Designing a minibinder for a SmpA/OmlA domain protein

The target is a lipoprotein SmpA/OmlA domain-containing protein from Coleofasciculaceae.

Target sequence: MIETRCREVPTGVGIPAFQPGITKEDVMRLLGAPTGTARGYWPNTRAVFYELIPDQISLGFLFDRNSLRIRQTEASFTAEVDSQTVLLTLNGMLGCKLNQQIQQGLEQVWQRQSRQFSFQLDYLEGVIERQQEGRIYIGIWEEDLH

Starting binder: NPLKEEAAELLKEITALFKAFLGAMGDDELFEEYKAQLEEMIARAFRLVPEGYDEDDPEDKKRAQAIRRMLYFMRVIMEGATEWVEEEKAAQ

The two are predicted to dock like this:
């Protein structure tokens, strides 16, 4: 790897190119048709989902129905996914600006010392959460969604 | 098509080596060895997909897309792991 950290290639699958603010069209150009769709958590949003590793790792994107810009990026990992993959995915989702506080928060959730950890980084907000069946969830959005 | 079976077997090997590669992040020599093997195997898998899967067949198209998503994700994680190891060395 001669390239610098977090290359500016918008072709990544949530690492680091699928940060909030890119368009649904950009995501679909790289990833193709979604594995599934759903209503978004926020008013006037819809969600698309992609399995990256079947039954283990998926990405979700909530987009604004009018602008088609992605407002929230999500990653979900089943319990058997290794902690290094989760950490590296989180780092990429944060534009490779993962800091020690957020890394420690992931560790607390990983070791079940906390069920969730919320954070801010620049204009982004996010949450790391242990879900049912031991799954790990990471959600990241622009702070104006709240 | 025998190329589909070849691709499926290669993907199993890639998945196993990917796990071993991440487990080797503390061992520079093994890490670089596994990285080189993975890069070669992933490149080979990318070449097999258009030969084994028919873009005009809707089911084949879906499977090819899923395979490309998996391979691309693994490459991105491999790049991130490399940068992580380099940053840890620089901090020491």
């Amino acid at each position: 790897m001669i390239e610098t950290r977090c290359r500016e290639v918008p072709t990544g699958v949530g690492i680091p190119a699928f940060q909030p603010g890119i368009t649904k069209e950009d995501v679909m150009r790289l990833l193709g048709a979604p594995t599934g769709t759903a209503r978004g958590y926020w008013p006037n949003t819809r969600a698309v989902f992609y399995e990256l590793i079947p039954d283990q790792i998926s990405l979700g994107f909530l987009f604004d129905r009018n602008s088609l810009r992605i407002r929230q990026t999500e990653a979900s990992f089943t319990a058997e996914v290794d902690s290094q993959t989760v950490l590296l995915t989180l780092n990429g989702m944060l534009g490779c600006k993962l800091n020690q506080q957020i890394q420690q928060g992931l560790e607390q959730v990983w070791q079940r010392q906390s069920r969730q950890f919320s954070f801010q980084l620049d204009y982004l907000e996010g949450v790391i959460e242990r879900q049912q069946e031991g799954r790990i969830y990471i959600g990241i959005w622009e702070e104006d969604l709240h | 098509n025998p190329l589909k079976e070849e691709a499926a077997e290669l993907l199993k090997e890639i998945t196993a080596l990917f796990k071993a590669f991440l487990g080797a992040m503390g061992d520079d020599e093994l890490f670089e060895e596994y990285k080189a093997q993975l890069e070669e195997m992933i490149a080979r898998a990318f070449r097999l997909v258009p030969e084994g899967y028919d873009e005009d067949d809707p089911e084949d198209k879906k499977r090819a897309q899923a395979i490309r998503r998996m391979l691309y994700f693994m490459r991105v994680i491999m790049e991130g792991a490399t940068e992580w190891v380099e940053e840890e060395k620089a901090a020491q």

All structures and binding outcomes here are computed predictions; none comes from an assay.

Step 1. Problem: Does predicted binding survive the binder mutations L22→M, F73→Y and A81→D intact? Solution: No, it weakens greatly. F73, on helix 3, lies against the target's I15, L52, I53, I57 and T85. In a different pose, Y73 hydrogen-bonds to the target backbone at G14 and I15. Its hydroxyl may suit the largely nonpolar patch poorly, though M22 and D81 could share the blame.

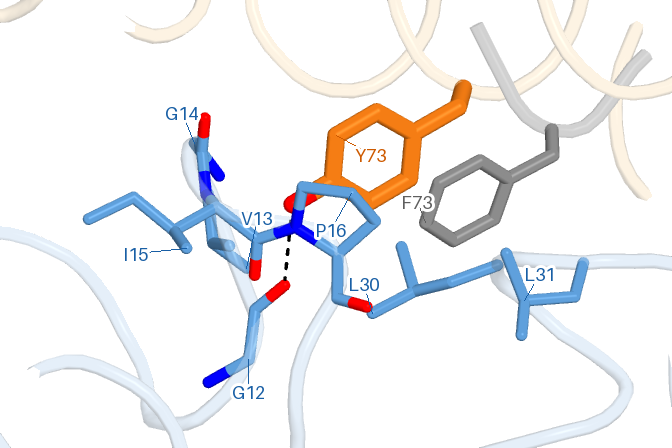
F73→Y near target G14, I15 and P16, with the old binder overlaid on the new pose (old side chain gray, new orange, target blue). The close-ups each come from a single predicted structure, whose polar contacts are dashed; some don't hold up in repeat predictions, and the text doesn't count them.

Step 2. Problem: Is predicted binding impaired by Y72→F, E83→S and E87→D? Solution: Yes, severely. F72 gains target A17 and L31, and D87 forms a salt bridge with target R7. However, S83 trades the glutamate's hold on target R5 and C6 for R7 and C96, and binder F73 loses target I15. The new contacts apparently fail to compensate.

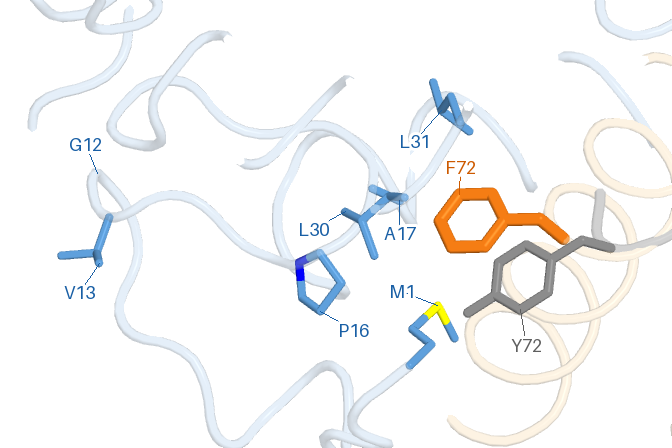
Y72→F beside target A17, L30 and L31.

Step 3. Problem: Choose one label for Q65→N with W84→S: beneficial, detrimental or neutral. Solution: Strongly detrimental, by prediction. Binder W84 covers target L87, L88, L98 and Q103, while Q65 only grazes the target. Neither replacement holds a contact, and the pose shifts. Losing the large ring over those leucines is the likelier cause.

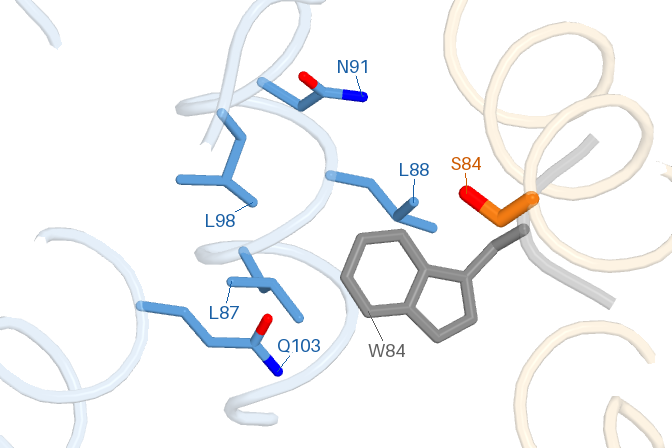
W84→S with target L87, L88, L98 and Q103.

Step 4. Problem: Does modelled binding come through E83→F, W84→M and E87→L intact? Solution: No, it falls sharply. M84 merely brushes the target's L87, L88 and N91, F83 leaves target R5 and C6 for C96, and L87 on the binder finds no partner. Hydrophobicity alone seems a poor substitute for tryptophan's broad face.

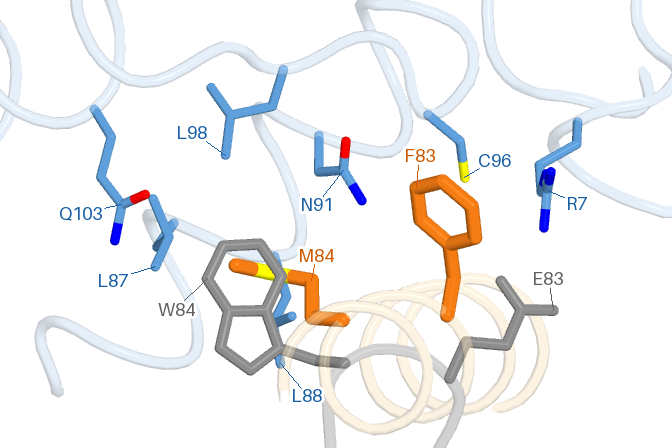
E83→F and W84→M near target L87, L88, N91 and C96.

Step 5. Problem: Do L22→F, Q65→I and E87→F impair predicted binding? Solution: Yes, heavily. No reliable pose emerges. Binder L22, on helix 1, only skims target D82, T85 and L88, and the other two positions contribute little, so the old contacts do not explain the drop.

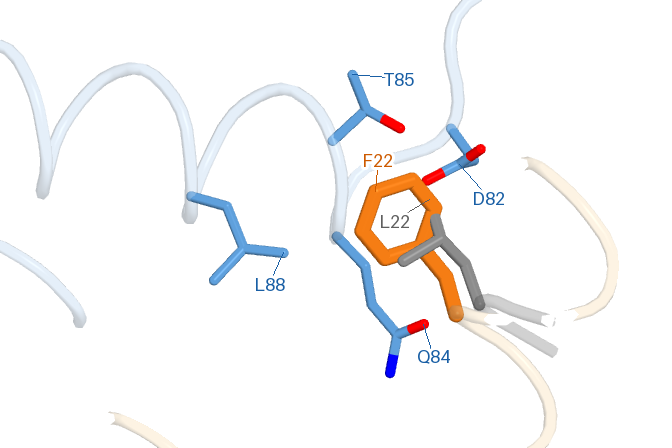
L22→F near target D82, Q84, T85 and L88.

Step 6. Problem: Is R69→Y with E79→R expected to be beneficial, detrimental or neutral? Solution: Very detrimental, with no dependable placement of the binder. E79 has no lasting contact, but R69 rests on target L31 and Y50 and hydrogen-bonds to the L31 backbone. Tyrosine probably cannot reproduce arginine's flexible reach, although R79 may also matter.

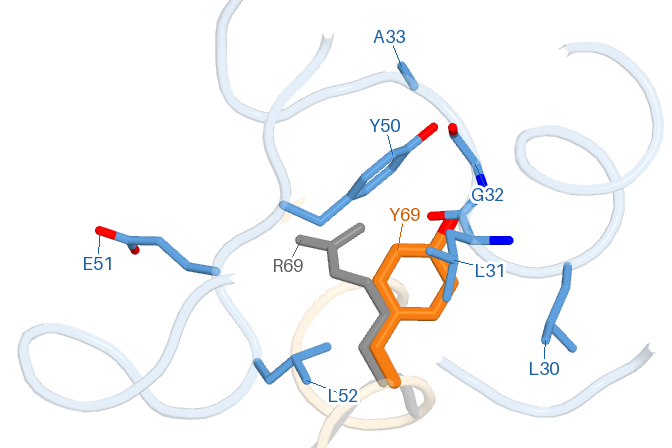
R69→Y, overlaid on the earlier pose, near target L31 and Y50.

Step 7. Problem: Does predicted binding survive I77→S intact? Solution: No, it weakens drastically, and the docking becomes uncertain. In the middle of the helix 3 contact face, I77 nestles against target I15, L88 and T89. This mutation stands alone, so the position itself matters, presumably because small, polar serine leaves that greasy surface uncovered.

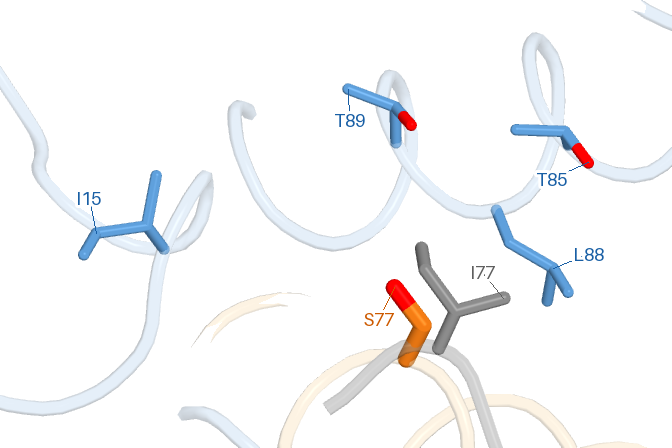
I77→S with target I15, L88 and T89.

Step 8. Problem: Is computed binding impaired by Q65→E, M70→A and E83→Y? Solution: Not at all; it is enhanced, and this becomes the parent sequence. E65 still grazes target G32 and A33. A70 gives up methionine's packing on target I53 and P54 for a light touch on L52 and I53, and Y83 has no steady partner yet. These contacts do not explain the gain, and no single mutation can be credited.

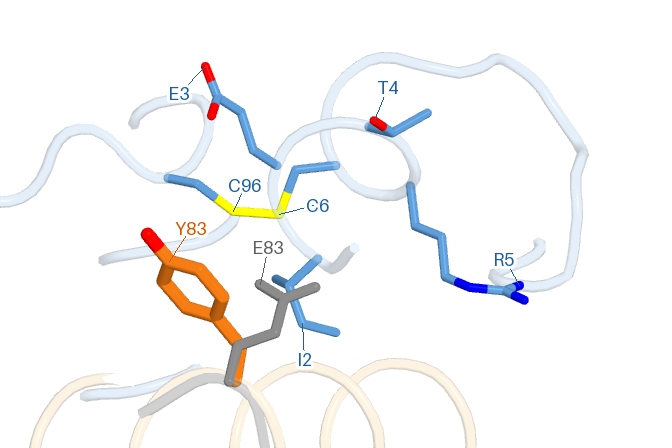
E83→Y near target I2, R5 and C6.

Step 9. Problem: Which label fits F73→H with R75→E: beneficial, detrimental or neutral? Solution: Detrimental, by a wide predicted margin, and no trustworthy pose remains. R75 makes no stable contact, whereas F73 sits among target I15, F18, L52, I53, I57 and T85. As with tyrosine in step 1, a more polar ring may be unwelcome, though neither is tested alone.

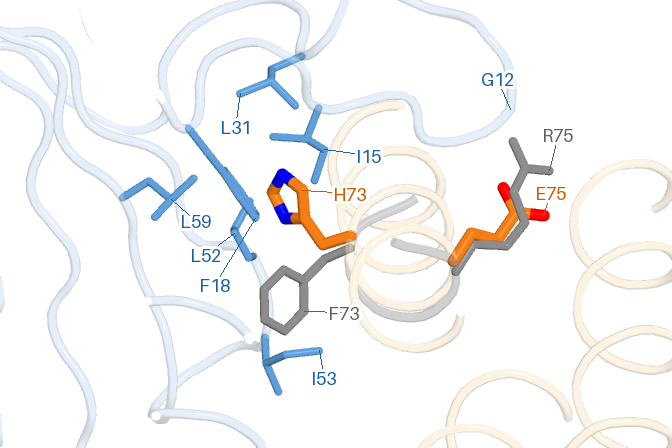
F73→H and R75→E, overlaid on the earlier pose, with target I15, F18, L52 and I53.

Step 10. Problem: Does modelled binding withstand A70→V? Solution: No, it drops steeply, leaving the binder's position unresolved. A70 just reaches target L52 and I53. Since the larger methionine fits in the starting design, size alone is an unlikely explanation. Valine branches next to the backbone, which may crowd this spot or destabilize the helix.

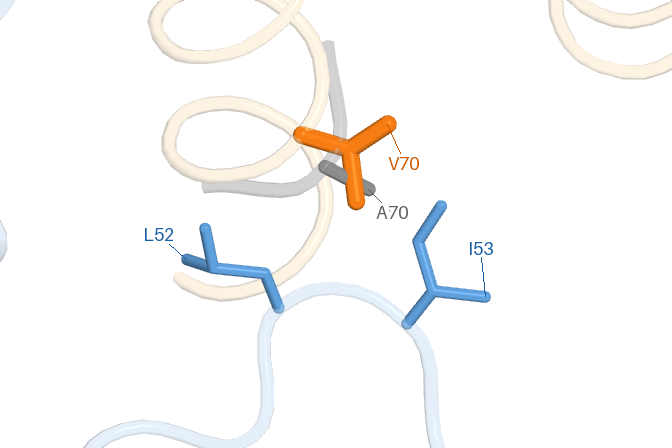
A70→V beside target L52 and I53.

Step 11. Problem: Is predicted binding impaired by Y72→R? Solution: No, it is enhanced, and R72 enters the parent sequence. The tyrosine leans on target I15; arginine instead lies along target L30, L31 and G32. Binder R69 moves from target L31 and E51 to hydrogen-bond with T35, and binder L22 gains target Q84. Arginine's long stem plausibly covers the leucines while its charged tip stays solvated.

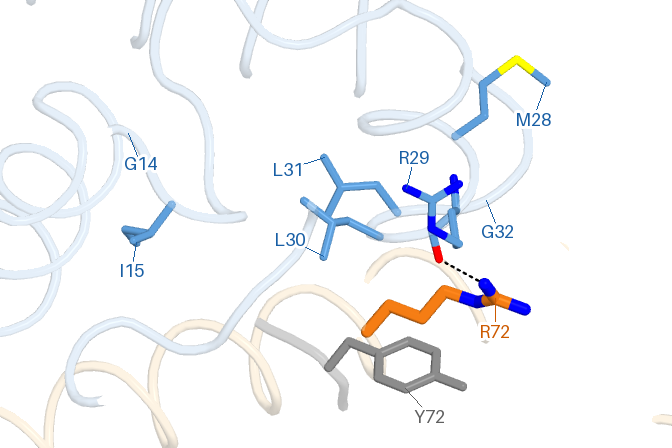
Y72→R with target I15, L30, L31 and G32.

Step 12. Problem: Choose a label for R72→E with A81→Y: beneficial, detrimental or neutral. Solution: Markedly detrimental in the model. Neither new residue keeps a contact, and as the pose shifts, binder L22 loses target Q84 and T85. Glutamate may be too short to replace arginine along target L30 to G32, or tyrosine too bulky where alanine skims target L88.

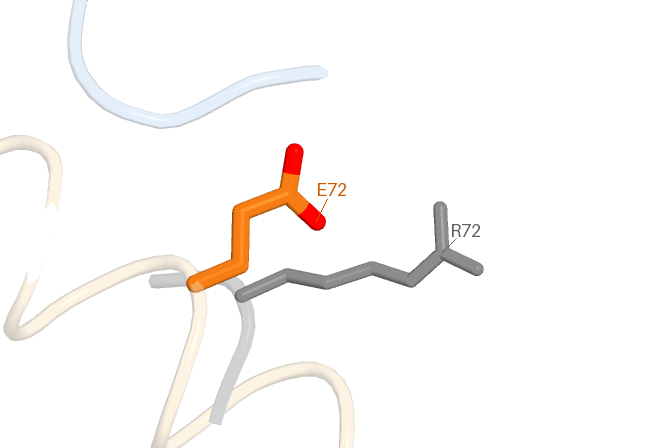
R72→E, with the old binder overlaid on the new pose and no target residue near enough to draw.

Step 13. Problem: Does predicted binding survive K19→N, R72→Y and W84→N intact? Solution: No, it weakens greatly, with no convincing pose. K19 only brushes target D82, but restoring Y72 undoes step 11, and N84 removes the ring covering the target's leucines. The last two together could account for the loss.

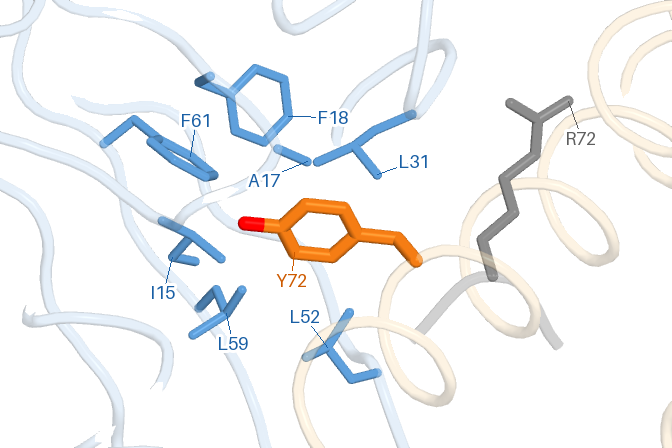
R72→Y near target I15, F18 and L31.

Step 14. Problem: Do G26→D and D56→S impair computed binding? Solution: Not at all; it improves, and both join the parent sequence. These loop positions have no steady target contact before or after. Elsewhere, binder V76 gains target I15, and binder E87 meets target R5 and hydrogen-bonds to the C6 backbone. The effect is presumably indirect, perhaps through loop shape.

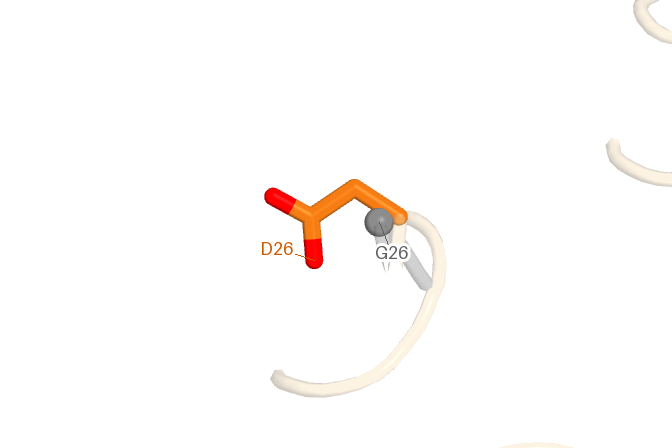
G26→D, with no target residue near enough to draw.

Step 15. Problem: Are M25→S, R72→I and E87→V together beneficial, detrimental or neutral? Solution: The prediction is strongly detrimental. I72 still reaches target L30 and L31, but S25 loses methionine's packing on target Q84 and L88, and V87 loses target I2, R5 and C6. The pose shifts, and a new salt bridge from binder E86 to target R7 does not rescue it.

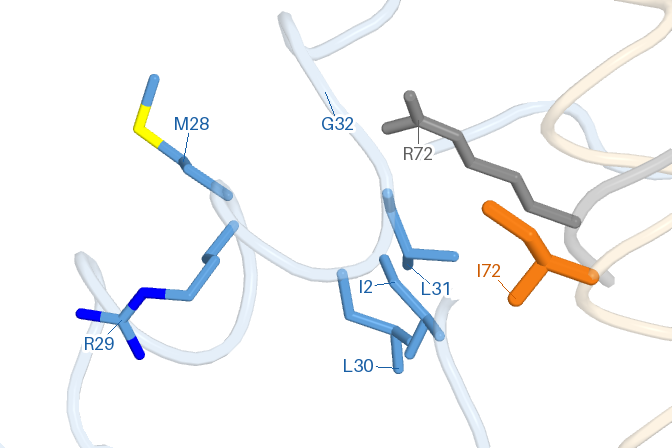
R72→I with target I2, L30 and L31.

Step 16. Problem: Does predicted binding survive W84→N and E87→N intact? Solution: No, it declines sharply. N84 only grazes target T4, Q84 and L88, while N87 loses the backbone hydrogen bond to target C6. In the shifted pose, binder L22 and M25 also lose contacts. Asparagine seems too short to do either job.

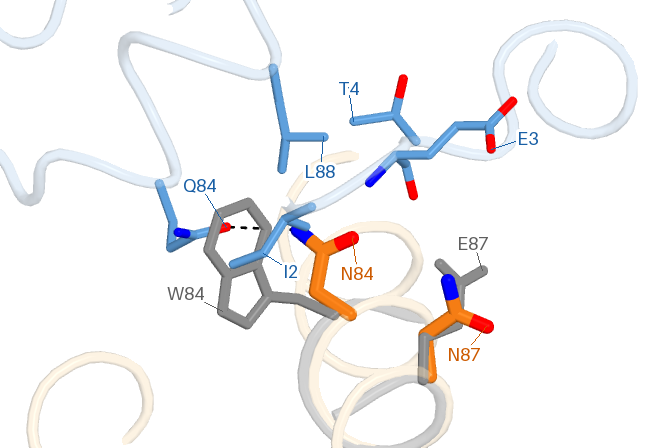
W84→N and E87→N near target E3, T4, Q84 and L88, with the old binder overlaid on the new pose.

The best design comes from step 14 and carries G26→D, D56→S, Q65→E, M70→A, Y72→R and E83→Y. Its predicted binding is far better than the starting binder's, and its interface is modelled with confidence.

Final binder: NPLKEEAAELLKEITALFKAFLGAMDDDELFEEYKAQLEEMIARAFRLVPEGYDESDPEDKKRAEAIRRALRFMRVIMEGATYWVEEEKAAQ

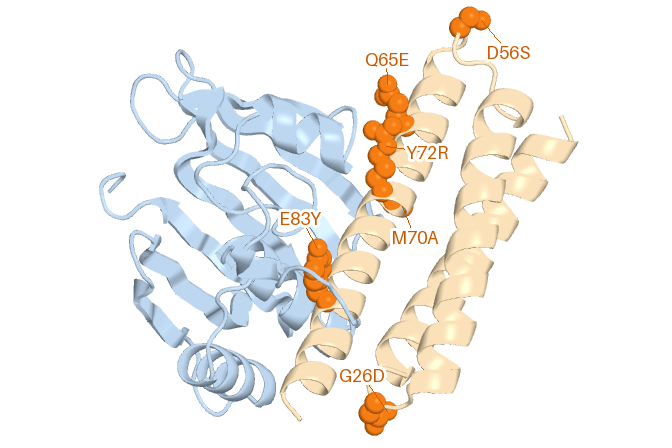
The final complex, with the target pale blue, the binder pale orange and side chains that differ from the start as orange spheres.

What does this target want? The predictions favor a nonpolar face on binder helix 3: F73 against target F18, L52, I57 and L59, V76 against I15 and F18, I77 against L88 and T89, and the broad ring of W84 over L87, L88 and L98. Binder L22 and M25 add hydrophobic support around target Q84, T85 and L88.

At the edges, they favor long side chains. Binder R69 hydrogen-bonds to target A33 and T35, and R72 lies along target L30 to G32. Binder Y83 and E87 now hold the target's N-terminal stretch, with E87 bonding to the C6 backbone.

The clearest things to avoid, each tested alone, are serine at binder position 77 and valine at 70. The predictions also disfavor polar rings at 73, smaller residues at 84 and replacing R69 or E87, although that evidence comes only from combined mutations.